A tyrosine stands amid leucines, a valine and a phenylalanine on a helix near the C-terminus of the target, a lipoyl-binding domain-containing protein from Peptostreptococcus. A helical minibinder of 74 residues starts out lying against this surface.

Target sequence: MREKIKVPKVNDCCSVSKLHEWKVDLGESFKSGDVVCVIDNLSDKHSIKASKGGILVEKIIYENSIVEDSQIIGVFEVDPEDEGDDSNSPALEFVYKILSKIRKNDKQ

Starting binder: SMSAAERAEEMRSKRMMARHIVAFVRRNMREGREITRAMVRNMVRRRLRVYPNLRIYEDQIVEAAMIEVAAAAQ

Folding the sequences together gives this model.
Amino acid sequence: MREKIKVPKVNDCCSVSKLHEWKVDLGESFKSGDVVCVIDNLSDKHSIKASKGGILVEKIIYENSIVEDSQIIGVFEVDPEDEGDDSNSPALEFVYKILSKIRKNDKQ
Amino acid sequence: SMSAAERAEEMRSKRMMARHIVAFVRRNMREGREITRAMVRNMVRRRLRVYPNLRIYEDQIVEAAMIEVAAAAQ
Repeated sequence: MREKIKVPKVNDCCSVSKLHEWKVDLGESFKSGDVVCVIDNLSDKHSIKASKGGILVEKIIYENSIVEDSQIIGVFEVDPEDEGDDSNSPALEFVYKILSKIRKNDKQ
Repeated sequence: SMSAAERAEEMRSKRMMARHIVAFVRRNMREGREITRAMVRNMVRRRLRVYPNLRIYEDQIVEAAMIEVAAAAQ
């Protein structure tokens, strides 16, 4: 399931923020509570923390761009409920080797 | 034939699919649930909505996941 990353409400009125820095790259895994992005609302820098573990699949807004509260800035693929060891698992390499051998010309 | 860019995207999508398969199997085994082919196919179909470039391989991906199920049970 893909979910959108939204700028949280960090302003009390009709002001805007700047996307200061992405803390994760495309394809990088993260856990619930990890900082994925930092925004700057001219008073303070605010960390956007992941509500769920996942993998960043799209950056919609780039660093130094202006953003508003609730604006969608990226998309991530939500991990299953078990977020352990998904980056270097021997099981992952095993399954990936099987999938990597799948070819387009096979009939179902 | 596939371009180099299409091959790279397919391999990346396959790696993401492998992550989902491993997590699915691990979760269900931790919870003591028997993993059936129907459960696997449903999980794969949900993920194929995100990875449409892999839809033509649905049956083969299901078989790869069933191989992992069997391996994890040992």

All structures and binding effects here are predicted by computer, and none is measured at the bench. Each variant carries replacements in the binder and is compared with the reference, the best design so far.

Problem: The first variant combines p.Arg12Gln, p.Lys14Phe, p.Arg30Leu and p.Ile61Ser. Lys14 and Ile61 touch target Leu99, Lys14 also hydrogen-bonds to the backbone of target Ile102, and neither arginine has a steady partner. What happens?

Solution: Computed binding goes down, and the binder cannot be placed reliably. Losing a hydrogen-bond donor and a nonpolar contact near target Leu99 is a plausible cause.

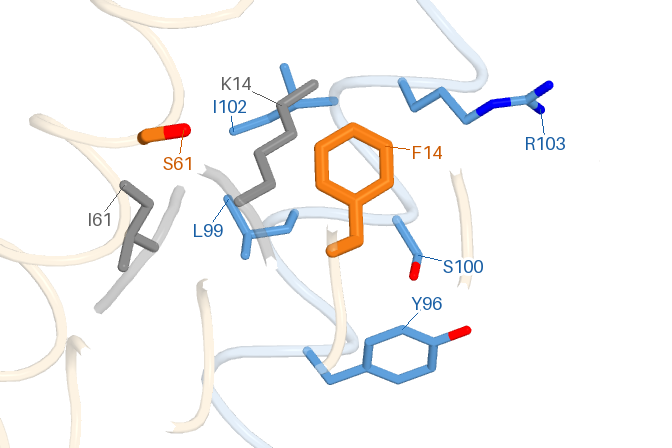
Binder p.Lys14Phe and p.Ile61Ser near target Leu99 and Ile102, with old side chains gray, new ones orange and target residues blue. Here and below, any dashes link polar atoms that lie close in one sampled model; only those that persist from model to model count as bonds in the text.

Problem: Binder Ala18 sits against target Val95 and Tyr96, and binder Ile67 against target Phe94 and Ile98. What do the bulkier side chains of p.Ala18Leu and p.Ile67Trp bring?

Solution: They bring a large predicted loss. No dependable complex emerges, perhaps because one or both crowd the target helix.

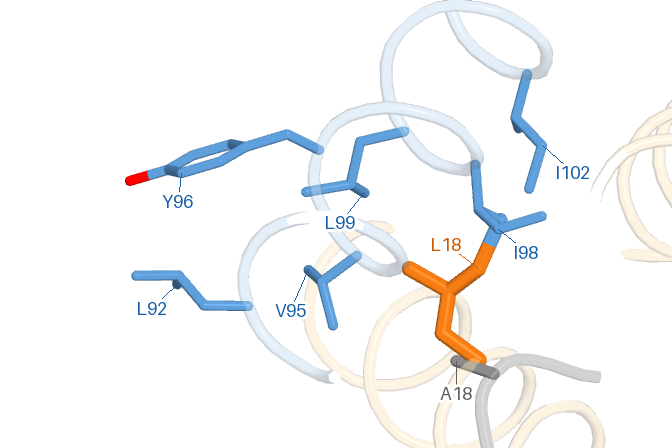
Binder p.Ala18Leu beside target Val95, Tyr96 and Leu99.

Problem: Binder Arg27 only grazes target Pro80 and Glu81. Does p.Arg27Ser matter?

Solution: It is predicted to be tolerated, with no clear change, so the reference stays. The binder shifts and the serine finds no steady partner, suggesting that this position contributes little at this stage.

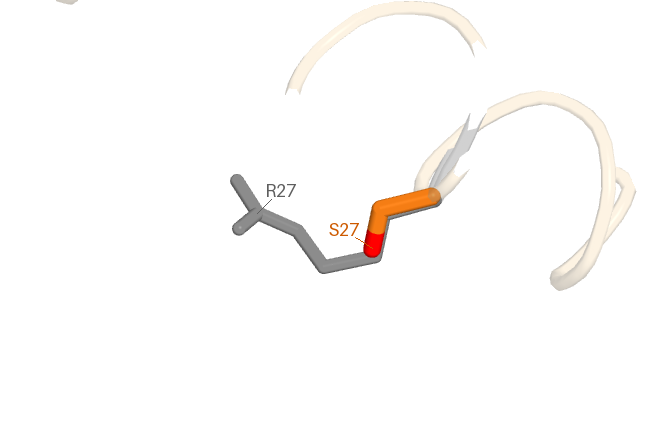
Binder p.Arg27Ser, with the old binder laid onto the new pose.

Problem: Consider p.Ala23Phe, p.Arg27Met, p.Ile56Thr and p.Asp59Glu. Ala23 touches target Pro80, Arg27 brushes the same loop, Ile56 meets target Lys104, and Asp59 has no lasting contact. How does the variant fare?

Solution: It is predicted to bind more tightly and becomes the reference. In a shifted pose, Phe23 spreads across target Ile55 and Glu77 through Pro80, while Met27 meets target Ile55 and Glu77. Thr56 and Glu59 hold nothing steadily. Elsewhere, binder Phe24 reaches target Ile55, and binder Arg19 and Asn28 hydrogen-bond to the target backbone at Glu81 and Gly27, respectively. Engaging this second patch probably explains the gain.

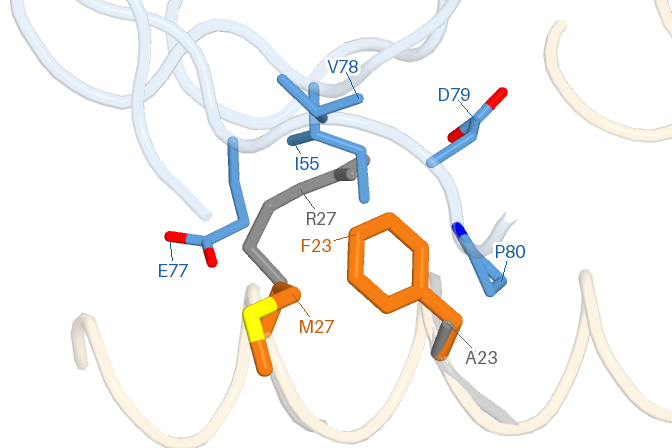
Binder p.Ala23Phe and p.Arg27Met by target Ile55, Glu77 and Pro80, with the old binder laid onto the new pose.

Problem: Binder Glu10 skims target Lys104, and binder Arg30 pairs with target Glu77 near the like-charged target Arg2. Binder Asn28 and Arg33 hydrogen-bond to the target backbone at Gly27 and Val57, respectively. What follows from p.Glu10Phe, p.Asn28Ala, p.Arg30His and p.Arg33Gln?

Solution: Computed binding drops sharply, leaving no trustworthy pose. Those polar links may anchor the binder on the target's strands, though the replacements cannot be judged separately.

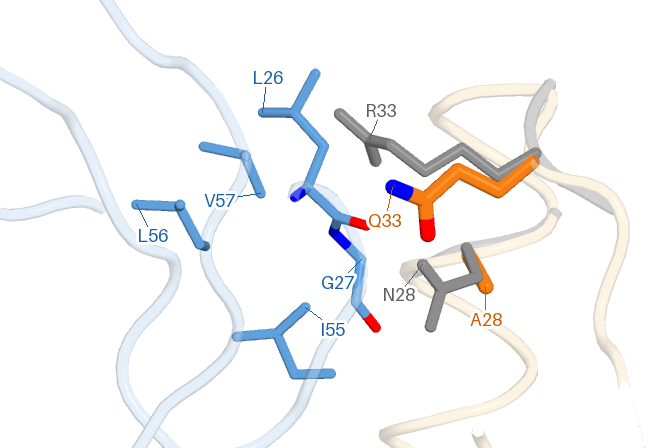
Binder p.Arg33Gln and p.Asn28Ala near target Gly27 and Val57, with the variant laid onto the earlier pose.

Problem: Binder Lys14 lies along target Tyr96 and Leu99 and bonds to the target backbone at Ile102, while binder Ala71 touches target Phe94. What do p.Lys14Arg and p.Ala71Val do?

Solution: Computed binding is essentially unchanged, and neither is kept. Arg14 hydrogen-bonds to the target backbone at Leu99, Ser100 and Ile102, and Val71 still meets target Phe94. Both seem to fill their predecessors' roles.

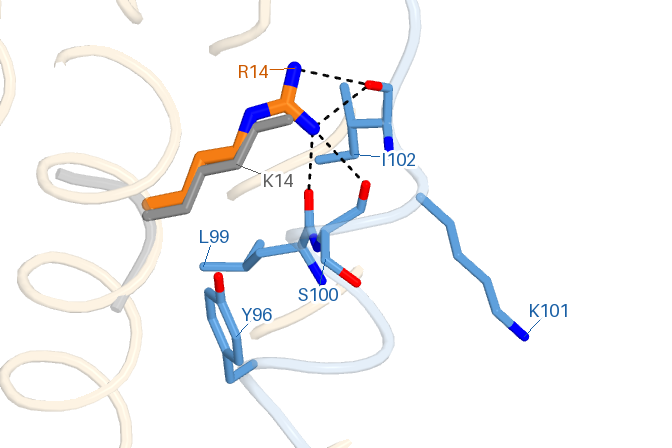
Binder p.Lys14Arg beside target Leu99, Ser100 and Ile102.

Problem: Binder Met11 lightly brushes target Tyr96 and Ser100. Binder Arg33 rests on target Leu26 and Gly27 and bonds to the target backbone at Val57. How do p.Met11Phe and p.Arg33Tyr perform?

Solution: The pair is predicted to be severely damaging, and the binder's placement becomes uncertain. Tyrosine may fail to reproduce arginine's backbone bond, or Phe11 may fit poorly.

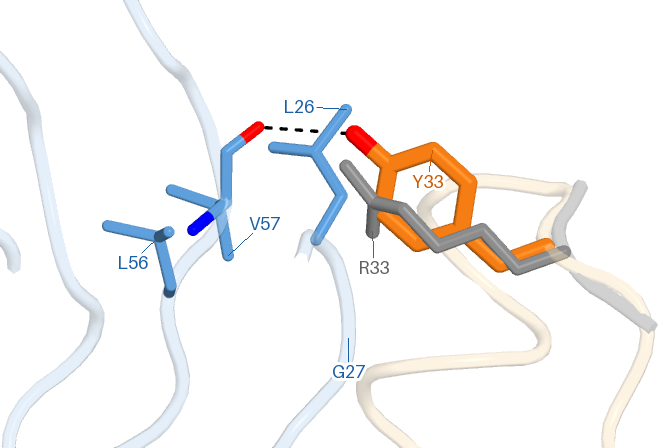
Binder p.Arg33Tyr near target Leu26, Gly27 and Val57.

Problem: Take p.Lys14Leu, p.Phe23Ala, p.Met39Ala and p.Glu68Ala. Lys14 holds the end of the target helix, Phe23 covers the patch around target Ile55, Met39 touches target Gly27, and Glu68 touches target Val95. Which way does the prediction move?

Solution: The variant is predicted to bind more weakly. Leu14 touches target Leu99 without a hydrogen bond, and the alanines scarcely reach the target. Binder Arg19 and Asn28 lose their backbone bonds, and binder Phe24 leaves target Ile55, so both patches probably loosen.

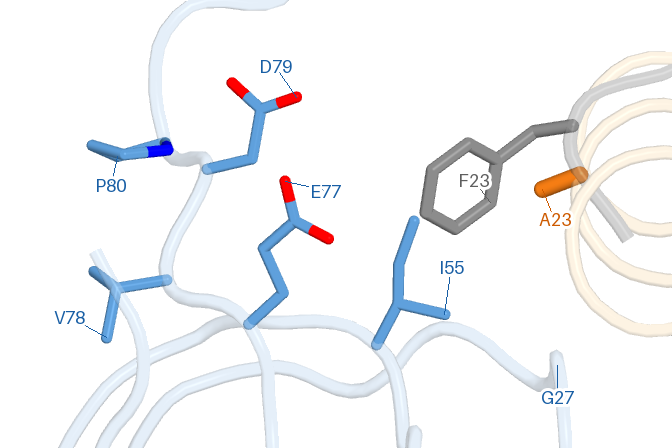
Binder p.Phe23Ala by target Ile55, Glu77 and Pro80.

Problem: Next come p.Arg12Glu, p.His20Leu, p.Arg47Lys and p.Glu68His. Arg12 has no steady partner, His20 grazes target Asp79, and Glu68 meets target Val95. Arg47 hydrogen-bonds to target Ser29 and Phe30 and pairs with target Asp79. What is the result?

Solution: The variant is inferior by the score. Glu12 stays unengaged and His68 keeps target Val95, but Leu20 and Lys47 make only glancing contact, and binder Phe23 and Arg33 lose some packing. Lysine keeps arginine's charge yet apparently cannot sustain its hydrogen bonds.

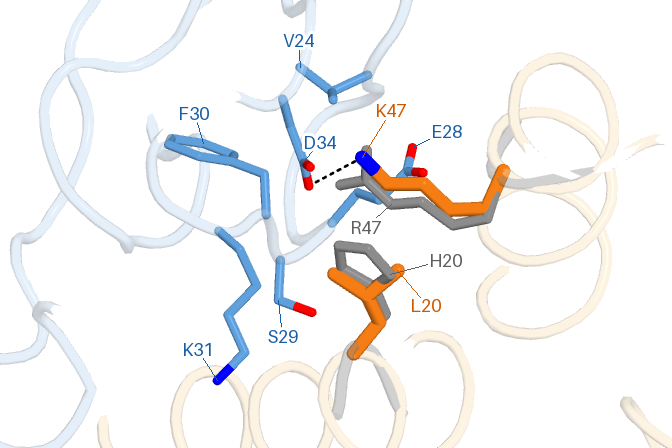
Binder p.Arg47Lys and p.His20Leu near target Ser29 and Phe30, with the old binder laid onto the new pose.

Problem: Binder Phe24 lies against target Ser29 and Ile55. What does adding a hydroxyl through p.Phe24Tyr do?

Solution: It gives a predicted loss. Tyr24 keeps the same neighbors, while binder Arg49 leaves target Lys31. The contacts offer no clear explanation, though burying an unpaired hydroxyl could be costly.

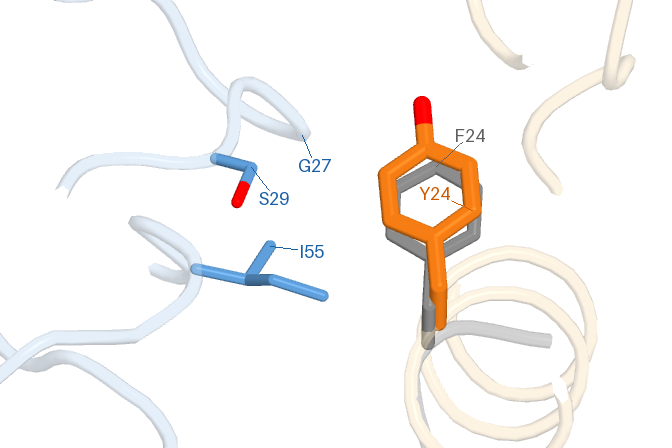
Binder p.Phe24Tyr beside target Ser29 and Ile55.

Problem: Binder Arg30 forms a salt bridge with target Glu77 but sits near the positive target Arg2. How does p.Arg30Tyr tip the balance?

Solution: Computed binding falls. Tyr30 finds no lasting contact, the pose shifts, binder Arg19 loses its backbone bond, and binder Phe23 slips off target Val78 and Asp79. The salt bridge seems to outweigh the repulsion.

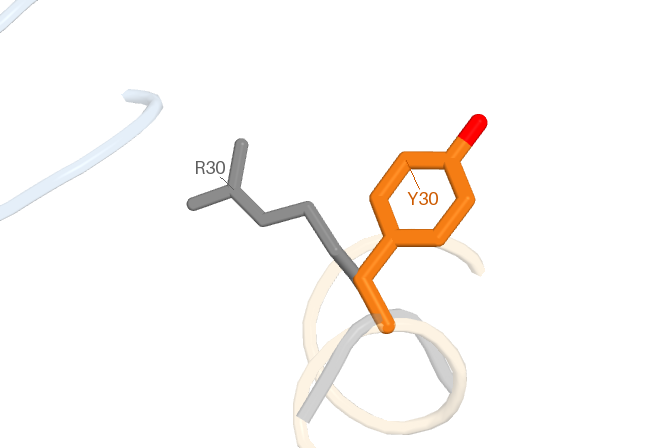
Binder p.Arg30Tyr, with the old binder laid onto the new pose.

Problem: Now weigh p.Arg19Lys, p.Val40Thr, p.Arg47Glu and p.Ala71Leu. Arg19 engages target Glu81, Asp86 and Leu92, and Val40 has no steady contact. Arg47 holds target Ser29, Phe30 and Asp79, while Ala71 touches target Phe94. What do you expect?

Solution: This is a predicted gain, and all four enter the reference. Lys19 keeps the same neighbors without arginine's salt bridge, Thr40 remains unengaged, and Leu71 rests on target Phe94. Glu47 pairs with target Lys31, despite the nearby target Asp79. Binder Arg15 gains a salt bridge to target Asp86, and binder His20 settles on target Asp79 and Pro80. New charge pairs and fuller packing may both help, but no replacement is isolated.

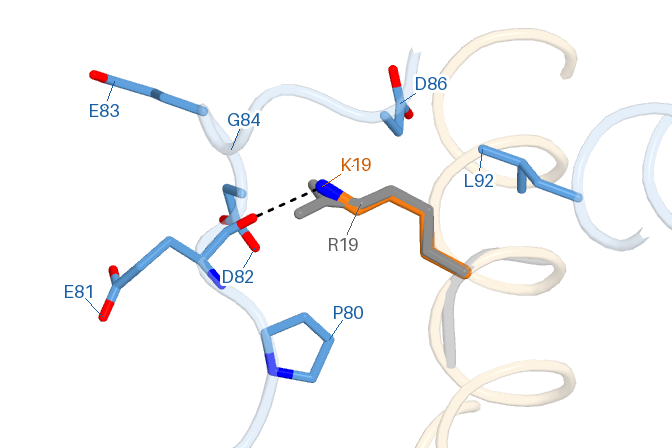
Binder p.Arg19Lys near target Glu81, Asp86 and Leu92.

Problem: Binder Ala18 still faces target Val95 and Tyr96, and binder Arg26 just reaches target Ala91. What happens with p.Ala18Leu and p.Arg26Tyr?

Solution: Computed binding goes down steeply. Leu18 meets target Val95 and Leu99, Tyr26 has no steady partner, and binder Lys14 loses its hold on target Leu99 and Ile102. Both variants containing Leu18 fare badly, suggesting that it wedges the helices apart, although neither tests it alone.

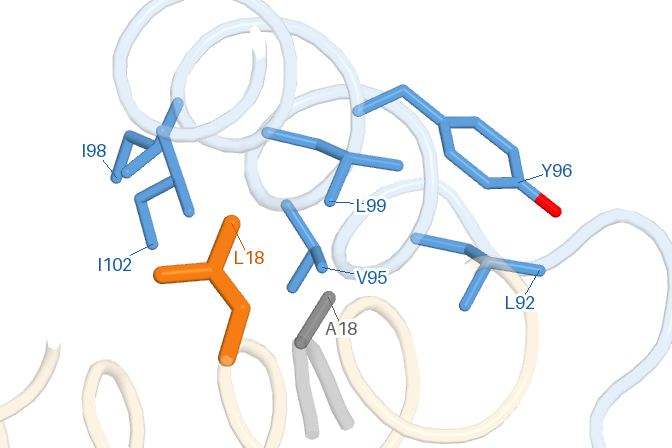
Binder p.Ala18Leu among target Val95, Tyr96, Leu99 and Ile102.

Problem: Consider p.Lys14Asn, p.Lys19Arg, p.Arg49Gln and p.Glu68Gln. Lys14 bonds to the target backbone at Leu99 and Ile102, and Lys19 does so at target Glu81. Arg49 pairs with target Asp34, and Glu68 touches target Val95. How does this set compare?

Solution: It is predicted to be damaging. Arg19 adds a salt bridge to target Asp86 and Gln68 keeps its contact, but Asn14 makes no backbone bonds and Gln49 lets go of the target. Those missing polar links are the likely cost.

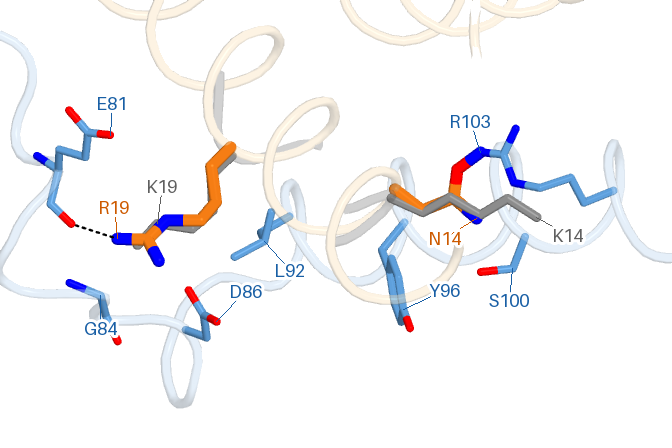
Binder p.Lys19Arg and p.Lys14Asn near target Glu81, Asp86 and Tyr96.

Problem: Binder Met27 leans on target Ile55 and Glu77, and binder Thr56 now touches target Lys104. What comes of p.Met27Ser and p.Thr56Pro?

Solution: Computed binding goes up, and both are carried forward. Ser27 hydrogen-bonds to target Glu77, a partner that serine lacks in the earlier, neutral variant, so context may matter. Pro56 has no steady contact but could contribute by stiffening its loop.

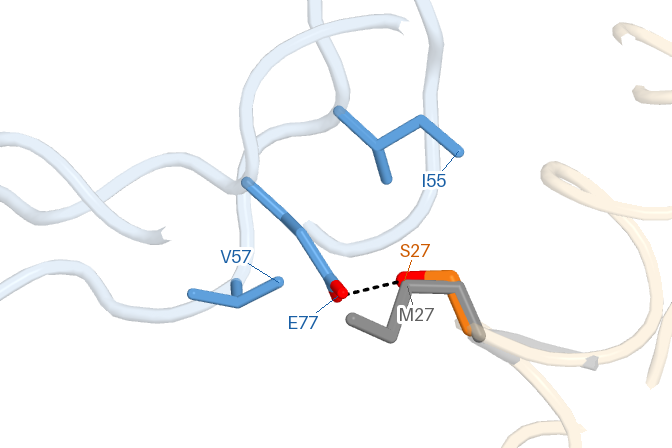
Binder p.Met27Ser beside target Ile55, Val57 and Glu77.

Problem: Take p.Lys19Arg, p.Ile21Val, p.Arg46Tyr and p.Ile61Val. Lys19 bonds to the target backbone at Glu81 and Asp82, and Arg46 does so at target Ser29. Ile21 and Ile61 touch target Val95 and Leu99, respectively. What is the effect?

Solution: The variant is predicted to bind far more weakly. Arg19 pairs with target Glu81, Tyr46 moves to target Lys31 and Asp34, and binder Arg49 loses its salt bridge to that aspartate. Binder Met39 and Met43 also lose contacts. The valines keep their partners but may fill the space less well, compounding the rearrangement.

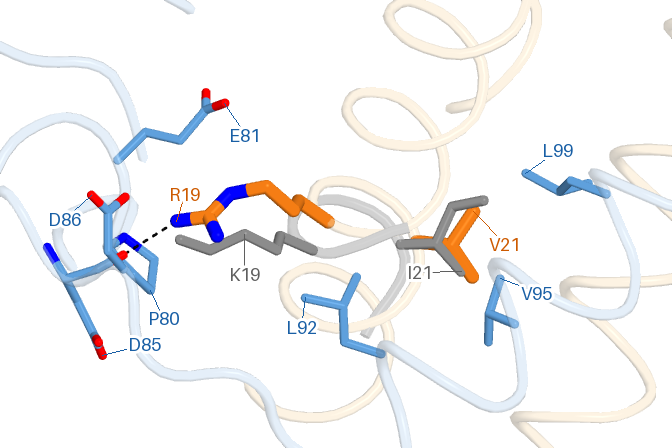
Binder p.Lys19Arg and p.Ile21Val near target Glu81, Leu92 and Val95.

Problem: Binder Glu31 forms a salt bridge with target Arg2. What does p.Glu31Leu do?

Solution: It is predicted to be advantageous and joins the reference. Leu31 lies against target Val57, binder Ser27 reaches target Ile55, and binder Arg33 pairs with target Asp25, while some contacts with target Gly27 and Ser29 lapse. Nonpolar packing here seems worth more than the salt bridge.

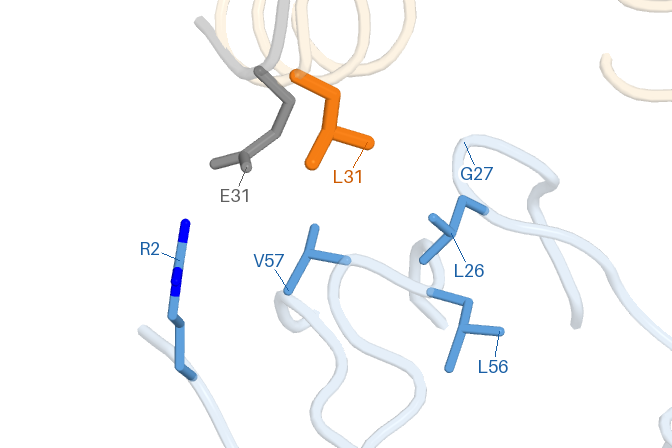
Binder p.Glu31Leu near target Arg2, Leu26 and Val57.

This last variant is the best overall, far superior to the start by the score, and its interface is confidently predicted. It carries p.Arg19Lys, p.Ala23Phe, p.Arg27Ser, p.Glu31Leu, p.Val40Thr, p.Arg47Glu, p.Ile56Pro, p.Asp59Glu and p.Ala71Leu.

Final binder: SMSAAERAEEMRSKRMMAKHIVFFVRSNMRLGREITRAMTRNMVRRELRVYPNLRPYEEQIVEAAMIEVALAAQ

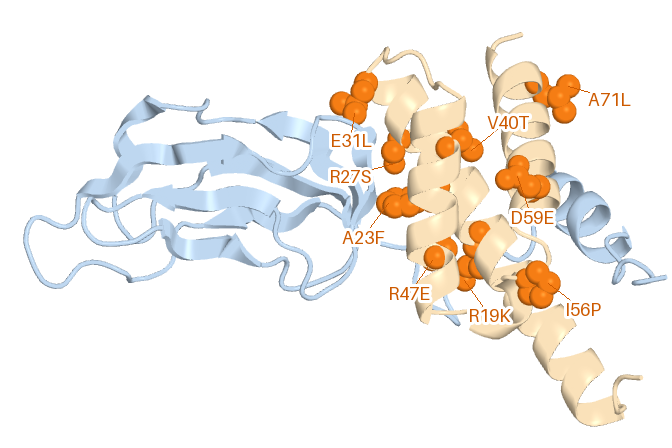
The final complex, with the target pale blue, the binder pale orange and side chains that differ from the start as orange spheres.

The predictions favor a binder that covers two patches. Against target Phe94, Val95, Tyr96, Ile98 and Leu99, they favor a small binder Ala18 amid the nonpolar Ile21, Ile61, Ile67 and Leu71. Binder position 14 suits lysine or arginine, long enough to reach the backbone at the end of the target helix.

On the strands around target Ile55 and Val57, they favor binder Phe23, Phe24 and Leu31, with a small Ser27 among them. Polar binder residues ring this patch: Asn28, Arg33 and Arg46 bond to the target backbone, while Arg30, Glu47 and Arg49 pair with target Glu77, Lys31 and Asp34, respectively.

Single replacements argue against tyrosine at binder positions 24 and 30. Less certainly, because the changes come in groups, the predictions also disfavor bulk at position 18, smaller side chains at 21, 23 and 61, and removal of the donors that reach the target backbone.